# Side chains at the interface of a minibinder and ribonuclease HII

Our target was ribonuclease HII: MEVNLLQYEKKYHNYIVAGVDEAGRGSLVGPVVASAVIIDKADIIPGIKDSKKLSKNKREILYERITSNYVWSTAIIAHTEIDNINILEATKKACAIAVANLSLKPQKILVDGNMKFSDIRFISIINGDNLSLSIAAASIIAKVTRDRLMLELSAEFPQYLWHKNYGYGTREHIEAIKTHGLSSYHRRSFKSC

We began with this minibinder: MSEERRERLRRAFRGLFGEEFKKLVSKEERKEFREFLKKEGFPAVLTQNALFEYLEKFLEEKE

The predicted pose of the binder on its target:
Amino acid sequence: MEVNLLQYEKKYHNYIVAGVDEAGRGSLVGPVVASAVIIDKADIIPGIKDSKKLSKNKREILYERITSNYVWSTAIIAHTEIDNINILEATKKACAIAVANLSLKPQKILVDGNMKFSDIRFISIINGDNLSLSIAAASIIAKVTRDRLMLELSAEFPQYLWHKNYGYGTREHIEAIKTHGLSSYHRRSFKSC
Amino acid sequence: MSEERRERLRRAFRGLFGEEFKKLVSKEERKEFREFLKKEGFPAVLTQNALFEYLEKFLEEKE
Repeated sequence: MEVNLLQYEKKYHNYIVAGVDEAGRGSLVGPVVASAVIIDKADIIPGIKDSKKLSKNKREILYERITSNYVWSTAIIAHTEIDNINILEATKKACAIAVANLSLKPQKILVDGNMKFSDIRFISIINGDNLSLSIAAASIIAKVTRDRLMLELSAEFPQYLWHKNYGYGTREHIEAIKTHGLSSYHRRSFKSC
Repeated sequence: MSEERRERLRRAFRGLFGEEFKKLVSKEERKEFREFLKKEGFPAVLTQNALFEYLEKFLEEKE
């Protein structure tokens, strides 16, 4: 049985709808990234699905297609701000800023997960990146953007193996922290930091 | 910088640190840009447009 990825877009067909997702919320390092996408229903790009279900190469191809053909925005919240306001509030802030920076104002905003927003346009959908094409597209933009940022940082800080773990707390990353200490990009408010 | 270079950078910046961007801004320049951002107070929040504005400022100061 195949999931209908347009179920929410069809439900809200009379509205301008944006999908929102984030990347990097659980990482020990670097930013959290949120992206917002308004798909063009007249020009559905084939193959869009949850970024975690795509190969790196397929994510890169779809990133180019989405950013060339759809209205989109991204917001990057640094680790220092994450430490200042906590990861939940930083993630919500990233989502809100990504939406605010869209060139077209959405009337409904489908966001992955269970976060609650004061803006009534936001509709949180648990597992939303598997249920909404708009959220799936946003997941691709957020993942590719954040992965590229982490690869840039990994060249400066090769000892933490961020090119493999993207800042997440793998055994090797935790051991590197024990051996080398924290970098200036580690989220000092997080338990393993 | 020339208007032609600005337009090529704007198009390439759509793909933040993608292959086209990396052809226009070297690895050394990207490291220098990260140092520039630290000097600017290491912005806590960046949109794609704001990040491009910082990139423009950085490249103009290098010239």

Every structure and outcome here was computed, and none was confirmed by experiment.

## The binder's strand and third helix

The first trial was L46Y. If we made this substitution, the prediction went, binding was likely to be better. Position 46 lay in the binder's strand, where its backbone hydrogen-bonded to the backbone of target I76. Tyrosine kept that bond and also packed against I76, so its broad ring probably added useful nonpolar contact. Elsewhere, binder V45 reached target E81 and binder Q48 gained a hydrogen bond to target T74, while binder L16 lost a backbone bond to target R148 and binder T47 left target N101. This design became our template, the best so far and the basis for further substitutions.

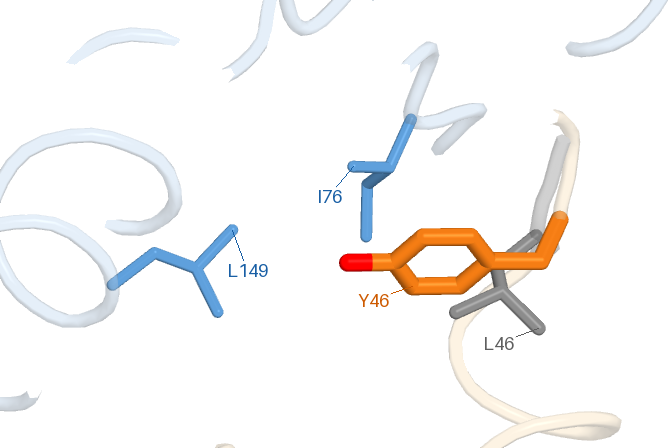
L46Y beside target I76 and L149, with the old side chain in gray, the new one in orange and target residues in blue. Here and below, any dashes link polar atoms that lie close in one sampled model; only those that persist from model to model count as bonds in the text.

Next came K27E, in the binder's third helix. With it in place, predicted binding stayed level. Lysine and glutamate each only grazed target A155, which may be why reversing the charge mattered so little. We kept the template.

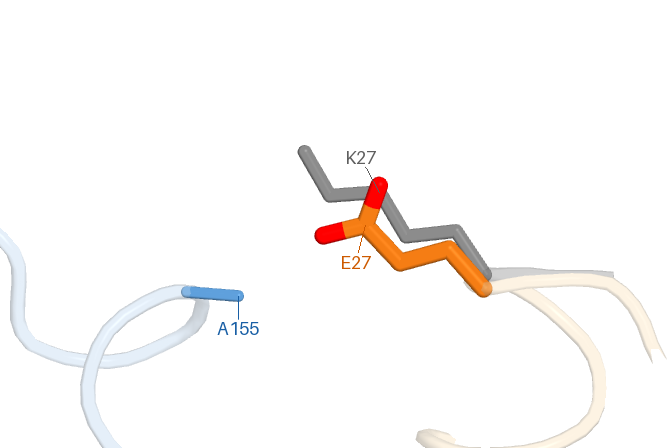
K27E beside target A155.

The third trial combined K27R, R34K and Q48R. In terms of predicted binding, these made the binder inferior to the template. Binder R34, in the third helix, had formed salt bridges with target E152 and E156; lysine held E152, adding a bond to its backbone, but let go of E156. Binder R48 still lay against target W72 but lost the hydrogen bond to target T74, and binder R27 found no lasting partner. Either lost bond could have mattered, but the substitutions came together, so we couldn't blame any one. None was kept.

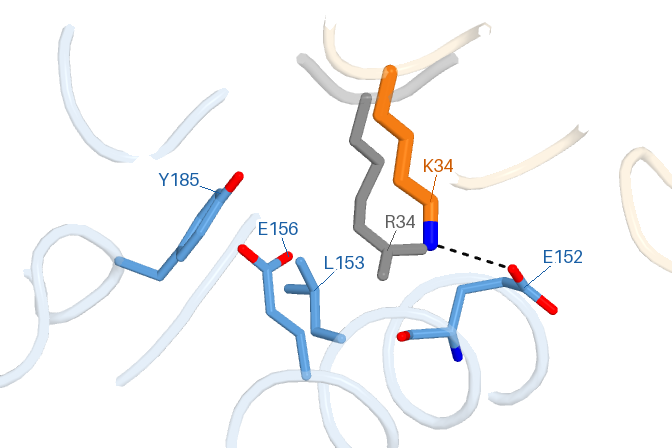
R34K with target E152, L153, E156 and Y185.

## The loop after the first helix, and the fourth helix

Now to F17L, in the loop after the binder's first helix. Following this substitution, computed binding was reduced. Phenylalanine had rested against target L149 and E152. Leucine touched both and added target R148, and binder L16 regained its backbone bond to R148. Those contacts didn't explain the decline, though the flat ring may simply have fitted better. F17 stayed.

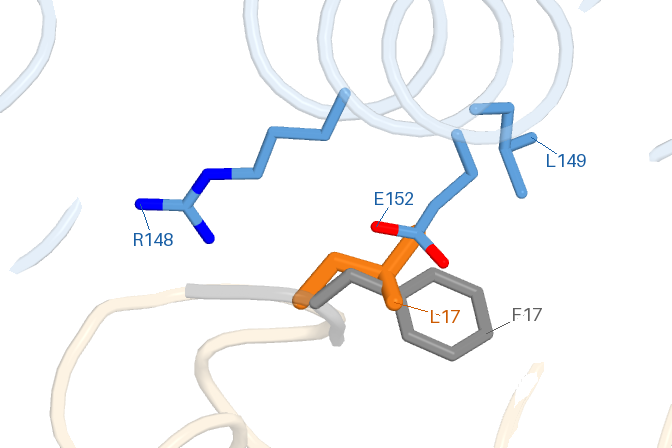
F17L with target R148, L149 and E152.

What about Q48H, in the binder's fourth helix? If that alone was changed, binding was expected to be comparable. Glutamine had leaned on target W72 and hydrogen-bonded to target T74, whereas histidine only brushed them. Apparently glutamine's hydrogen bond was dispensable, a reason for caution in blaming its loss in the third trial. The template was unchanged.

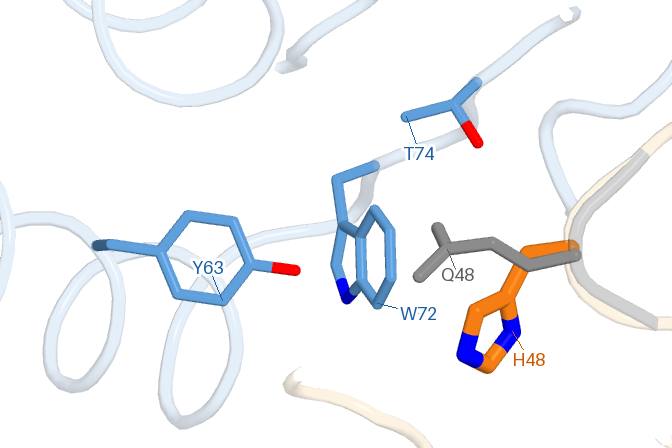
Q48H with target Y63, W72 and T74.

The sixth trial brought L16F, K27E and Q48H together. With all three in place, predicted binding rose. In the binder's loop, leucine 16 had touched target L149, and the larger phenylalanine reached target T145 as well. Binder H48 sat against target W72 without bonding to T74, and binder E27 still skimmed target A155. Farther off, binder R14 added a hydrogen bond to target T67 and packing with S68, and binder T47 returned to target N101.

Since K27E and Q48H had each been neutral alone, it was tempting to credit the new ring. But L16F was never tried by itself, and the substitutions might have cooperated. All three entered the template.

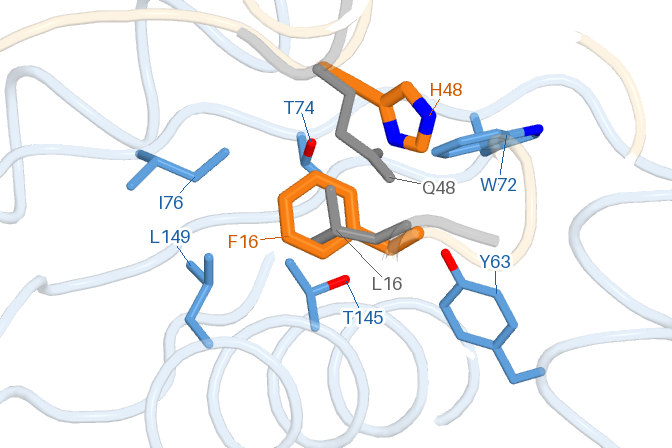
L16F and Q48H among target Y63, W72, T74, I76, T145 and L149.

## The target surface around I76 and I77

Back in the binder's strand, we had V45L. For binding the target, it was predicted to be inferior to the template. Valine had nestled against target I77, E81 and K93. Leucine kept I77 and K93 but exchanged E81 for target I97. Valine is compact and branches close to the backbone, which suits a strand, so the longer leucine may have fitted less comfortably despite being hydrophobic too. We retained V45.

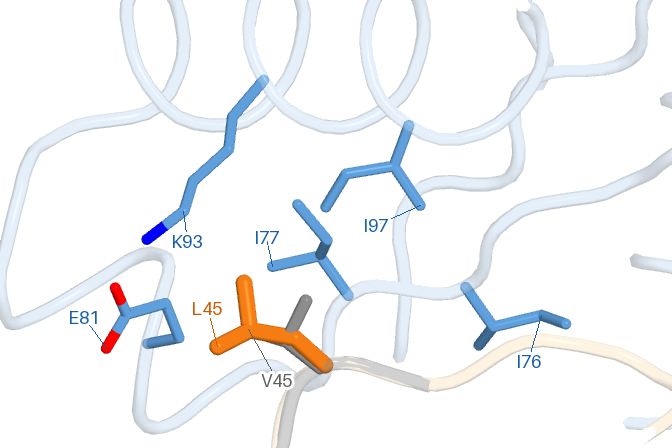
V45L with target I76, I77, E81, K93 and I97.

Then came F16Y, in the binder's loop. Following this change, modelled binding was enhanced. Phenylalanine had lain against target T145 and L149. Tyrosine kept T145, traded L149 for target I76, and hydrogen-bonded to target T74. Notice that the two side chains differ by just a hydroxyl. It plausibly found a polar partner on the target's strand while the ring continued to cover nonpolar surface. Y16 was carried into the template.

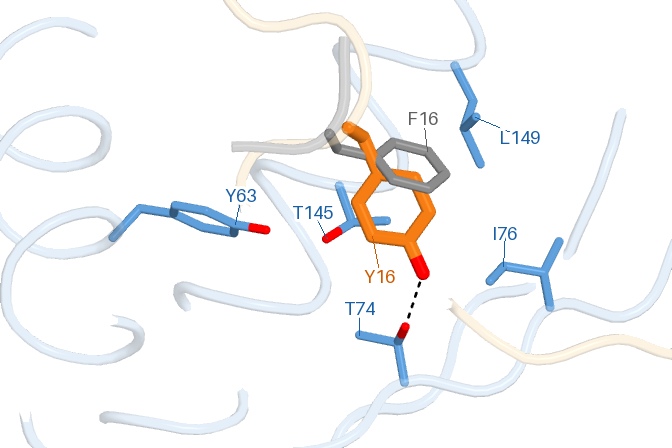
F16Y with target Y63, T74, I76, T145 and L149.

## The binder's second and third helices

The ninth trial was K38F, in the third helix. If phenylalanine went here, binding was predicted to be far poorer. Lysine had scarcely reached target Y185, and the new ring packed against it. Binder A44 picked up target E81, binder V45 shifted from E81 to target I97, and binder E35 was no longer near the like charge of target E156. You might have read much of that as favorable, and the contacts didn't account for so large a drop. K38 remained.

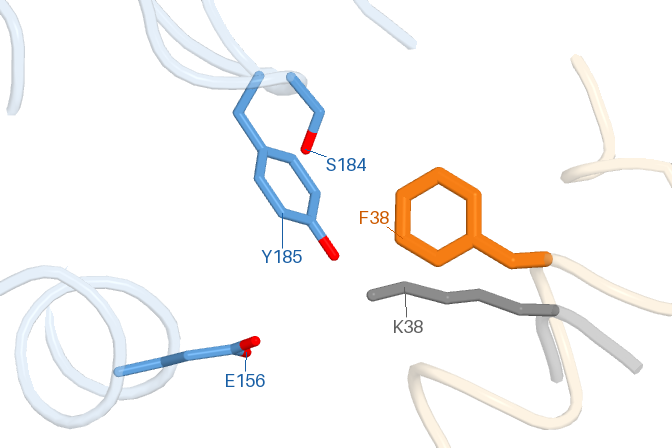
K38F with target E156, S184 and Y185.

In the second helix, the substitution was K22V. With valine there, computed binding held about level. Lysine had made only glancing contact with target E152, and valine had no consistent partner. Being near an acidic residue had apparently earned that lysine little. The template stood.

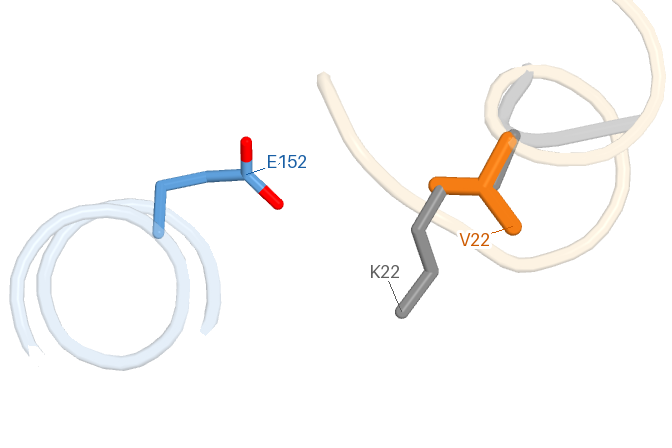
K22V beside target E152.

The next trial joined R30K and E35V, in the third helix, with T47V, in the strand. In terms of modelled binding, this design was far inferior to the template. Beforehand, binder R30 had packed against target E152 and formed a salt bridge with it, binder E35 had sat near the similarly charged target E156, and binder T47 had touched target N101. The variant couldn't be placed reliably on the target, so we had no new contacts to interpret. Lysine might have replaced arginine poorly, or either valine might have disturbed its surroundings, but the trial couldn't separate these possibilities. All three were dropped.

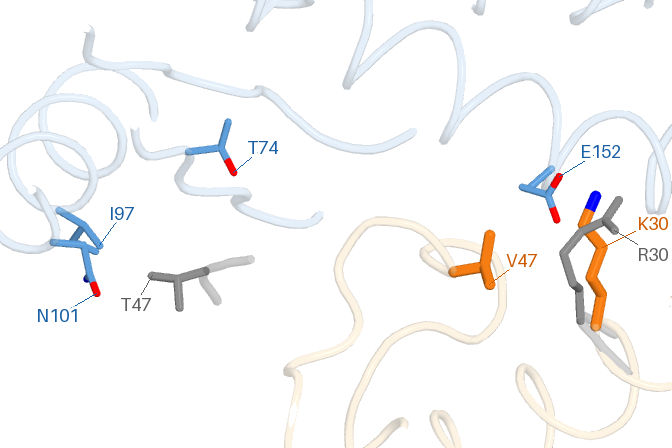
T47V and R30K, with the variant laid onto the earlier design's pose, beside target T74, I97, N101 and E152.

## The first helix, its loop and the edge near target Y185

Consider R14W, in the binder's first helix. Following this substitution, predicted binding was greatly reduced. Arginine had made a salt bridge with target E64, hydrogen-bonded to target T67 and S68, and packed against those two and target W72. Tryptophan preserved only the W72 packing and a backbone hydrogen bond to target Y63. Its bulk presumably couldn't replace a flexible, positively charged side chain able to donate hydrogen bonds in several directions. We kept R14.

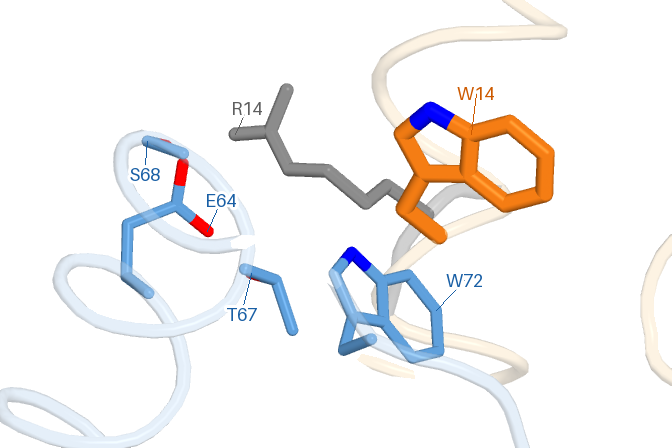
R14W with target E64, T67, S68 and W72.

In the adjoining loop, we had F17S. If serine took this position, binding was expected to be much poorer. Serine still touched target E152 and even hydrogen-bonded to it, but lost phenylalanine's contact with target L149. Next door, binder Y16 moved onto L149 and gave up target T74 and I76, while binder R14 switched its T67 bond to that target residue's backbone. Taken with F17L, this suggested that position 17 needed a large nonpolar side chain, with leucine a partial replacement and serine a much weaker one. The template kept F17.

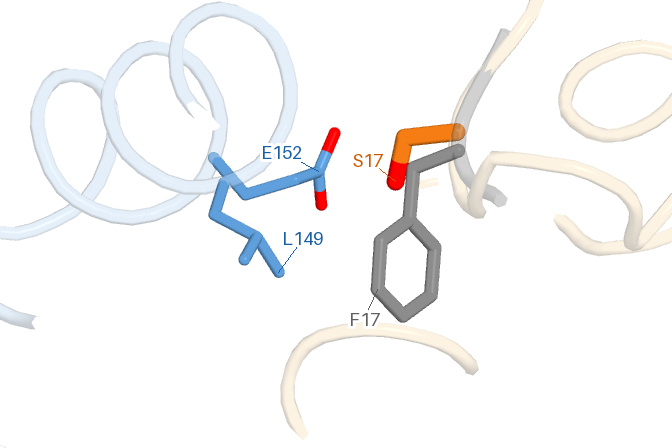
F17S with target L149 and E152.

Another trial in the first helix was R14E. With glutamate in place, modelled binding fell. Of arginine's contacts, only the backbone bond to target Y63 survived, and a negative side chain now replaced the partner of target E64. Both replacements at position 14 thus pointed to the value of arginine's polar network, although the contacts didn't explain why tryptophan fared worse than a charge reversal. Again R14 stayed.

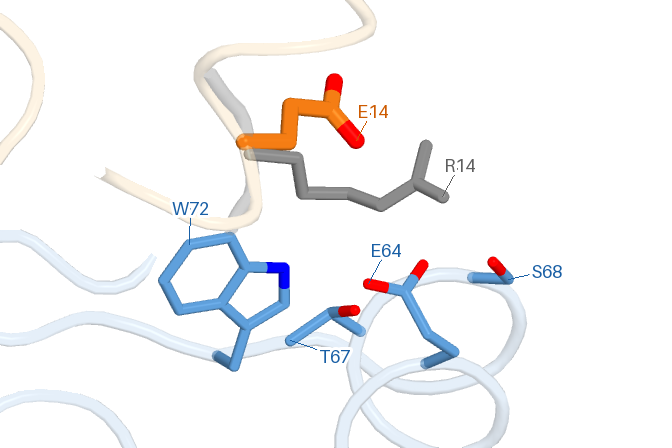
R14E with target E64, T67, S68 and W72.

Over in the third helix came K38V. As for predicted binding, it left the binder on par with the template. Lysine's faint contact with target Y185 disappeared, as did the proximity of binder E35 to target E156. Because lysine could go at no clear cost, the earlier drop with K38F probably arose from introducing phenylalanine. Valine was not adopted.

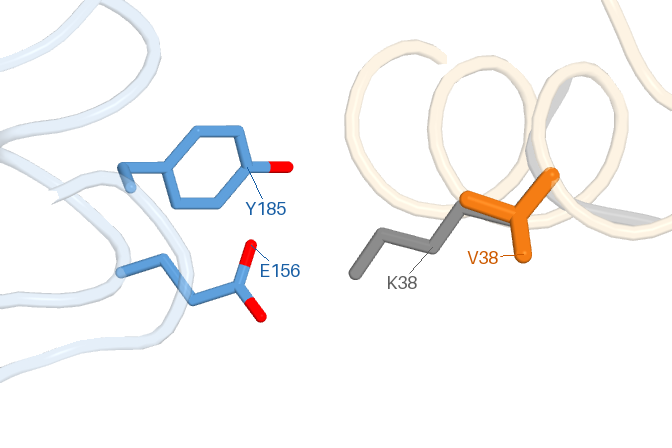
K38V with target E156 and Y185.

## The whole interface

The best design overall was the template from the eighth trial, predicted to bind far better than the start and with a confidently modelled interface. It carried L16Y, K27E, L46Y and Q48H.

Its sequence was: MSEERRERLRRAFRGYFGEEFKKLVSEEERKEFREFLKKEGFPAVYTHNALFEYLEKFLEEKE

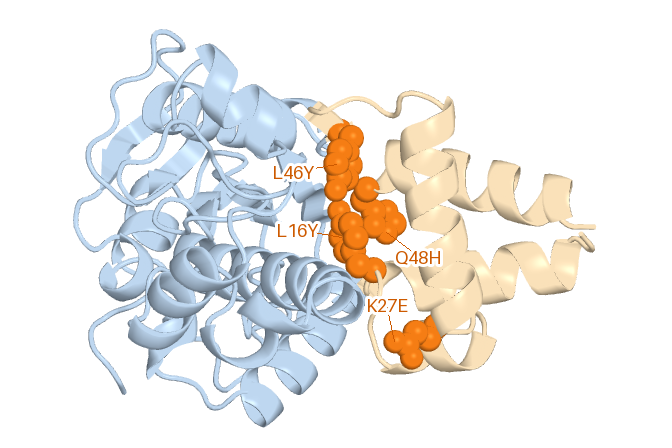
The final complex, with the target in pale blue, the binder in pale orange and side chains that differ from the start as orange spheres.

So what did this target want? The predictions favored a binder whose backbone, at positions 44 and 46, paired with target A78 and I76, with compact valine at 45 and tyrosine at 46. In the binder's loop they favored two aromatics: tyrosine at 16, bonding to target T74 while packing, and phenylalanine at 17, against target L149 and E152. They also favored arginine at binder 14, facing target E64, T67 and S68. Binder R30 and R34 complemented the acidic patch at target E152 and E156, though they were only ever replaced alongside other residues.

Binder positions 22, 27, 38 and 48 tolerated valine, glutamate, valine and histidine, respectively. The predictions argued against replacing binder R14, shrinking F17, lengthening V45 or putting phenylalanine at 38, even where the substitution brought a new contact.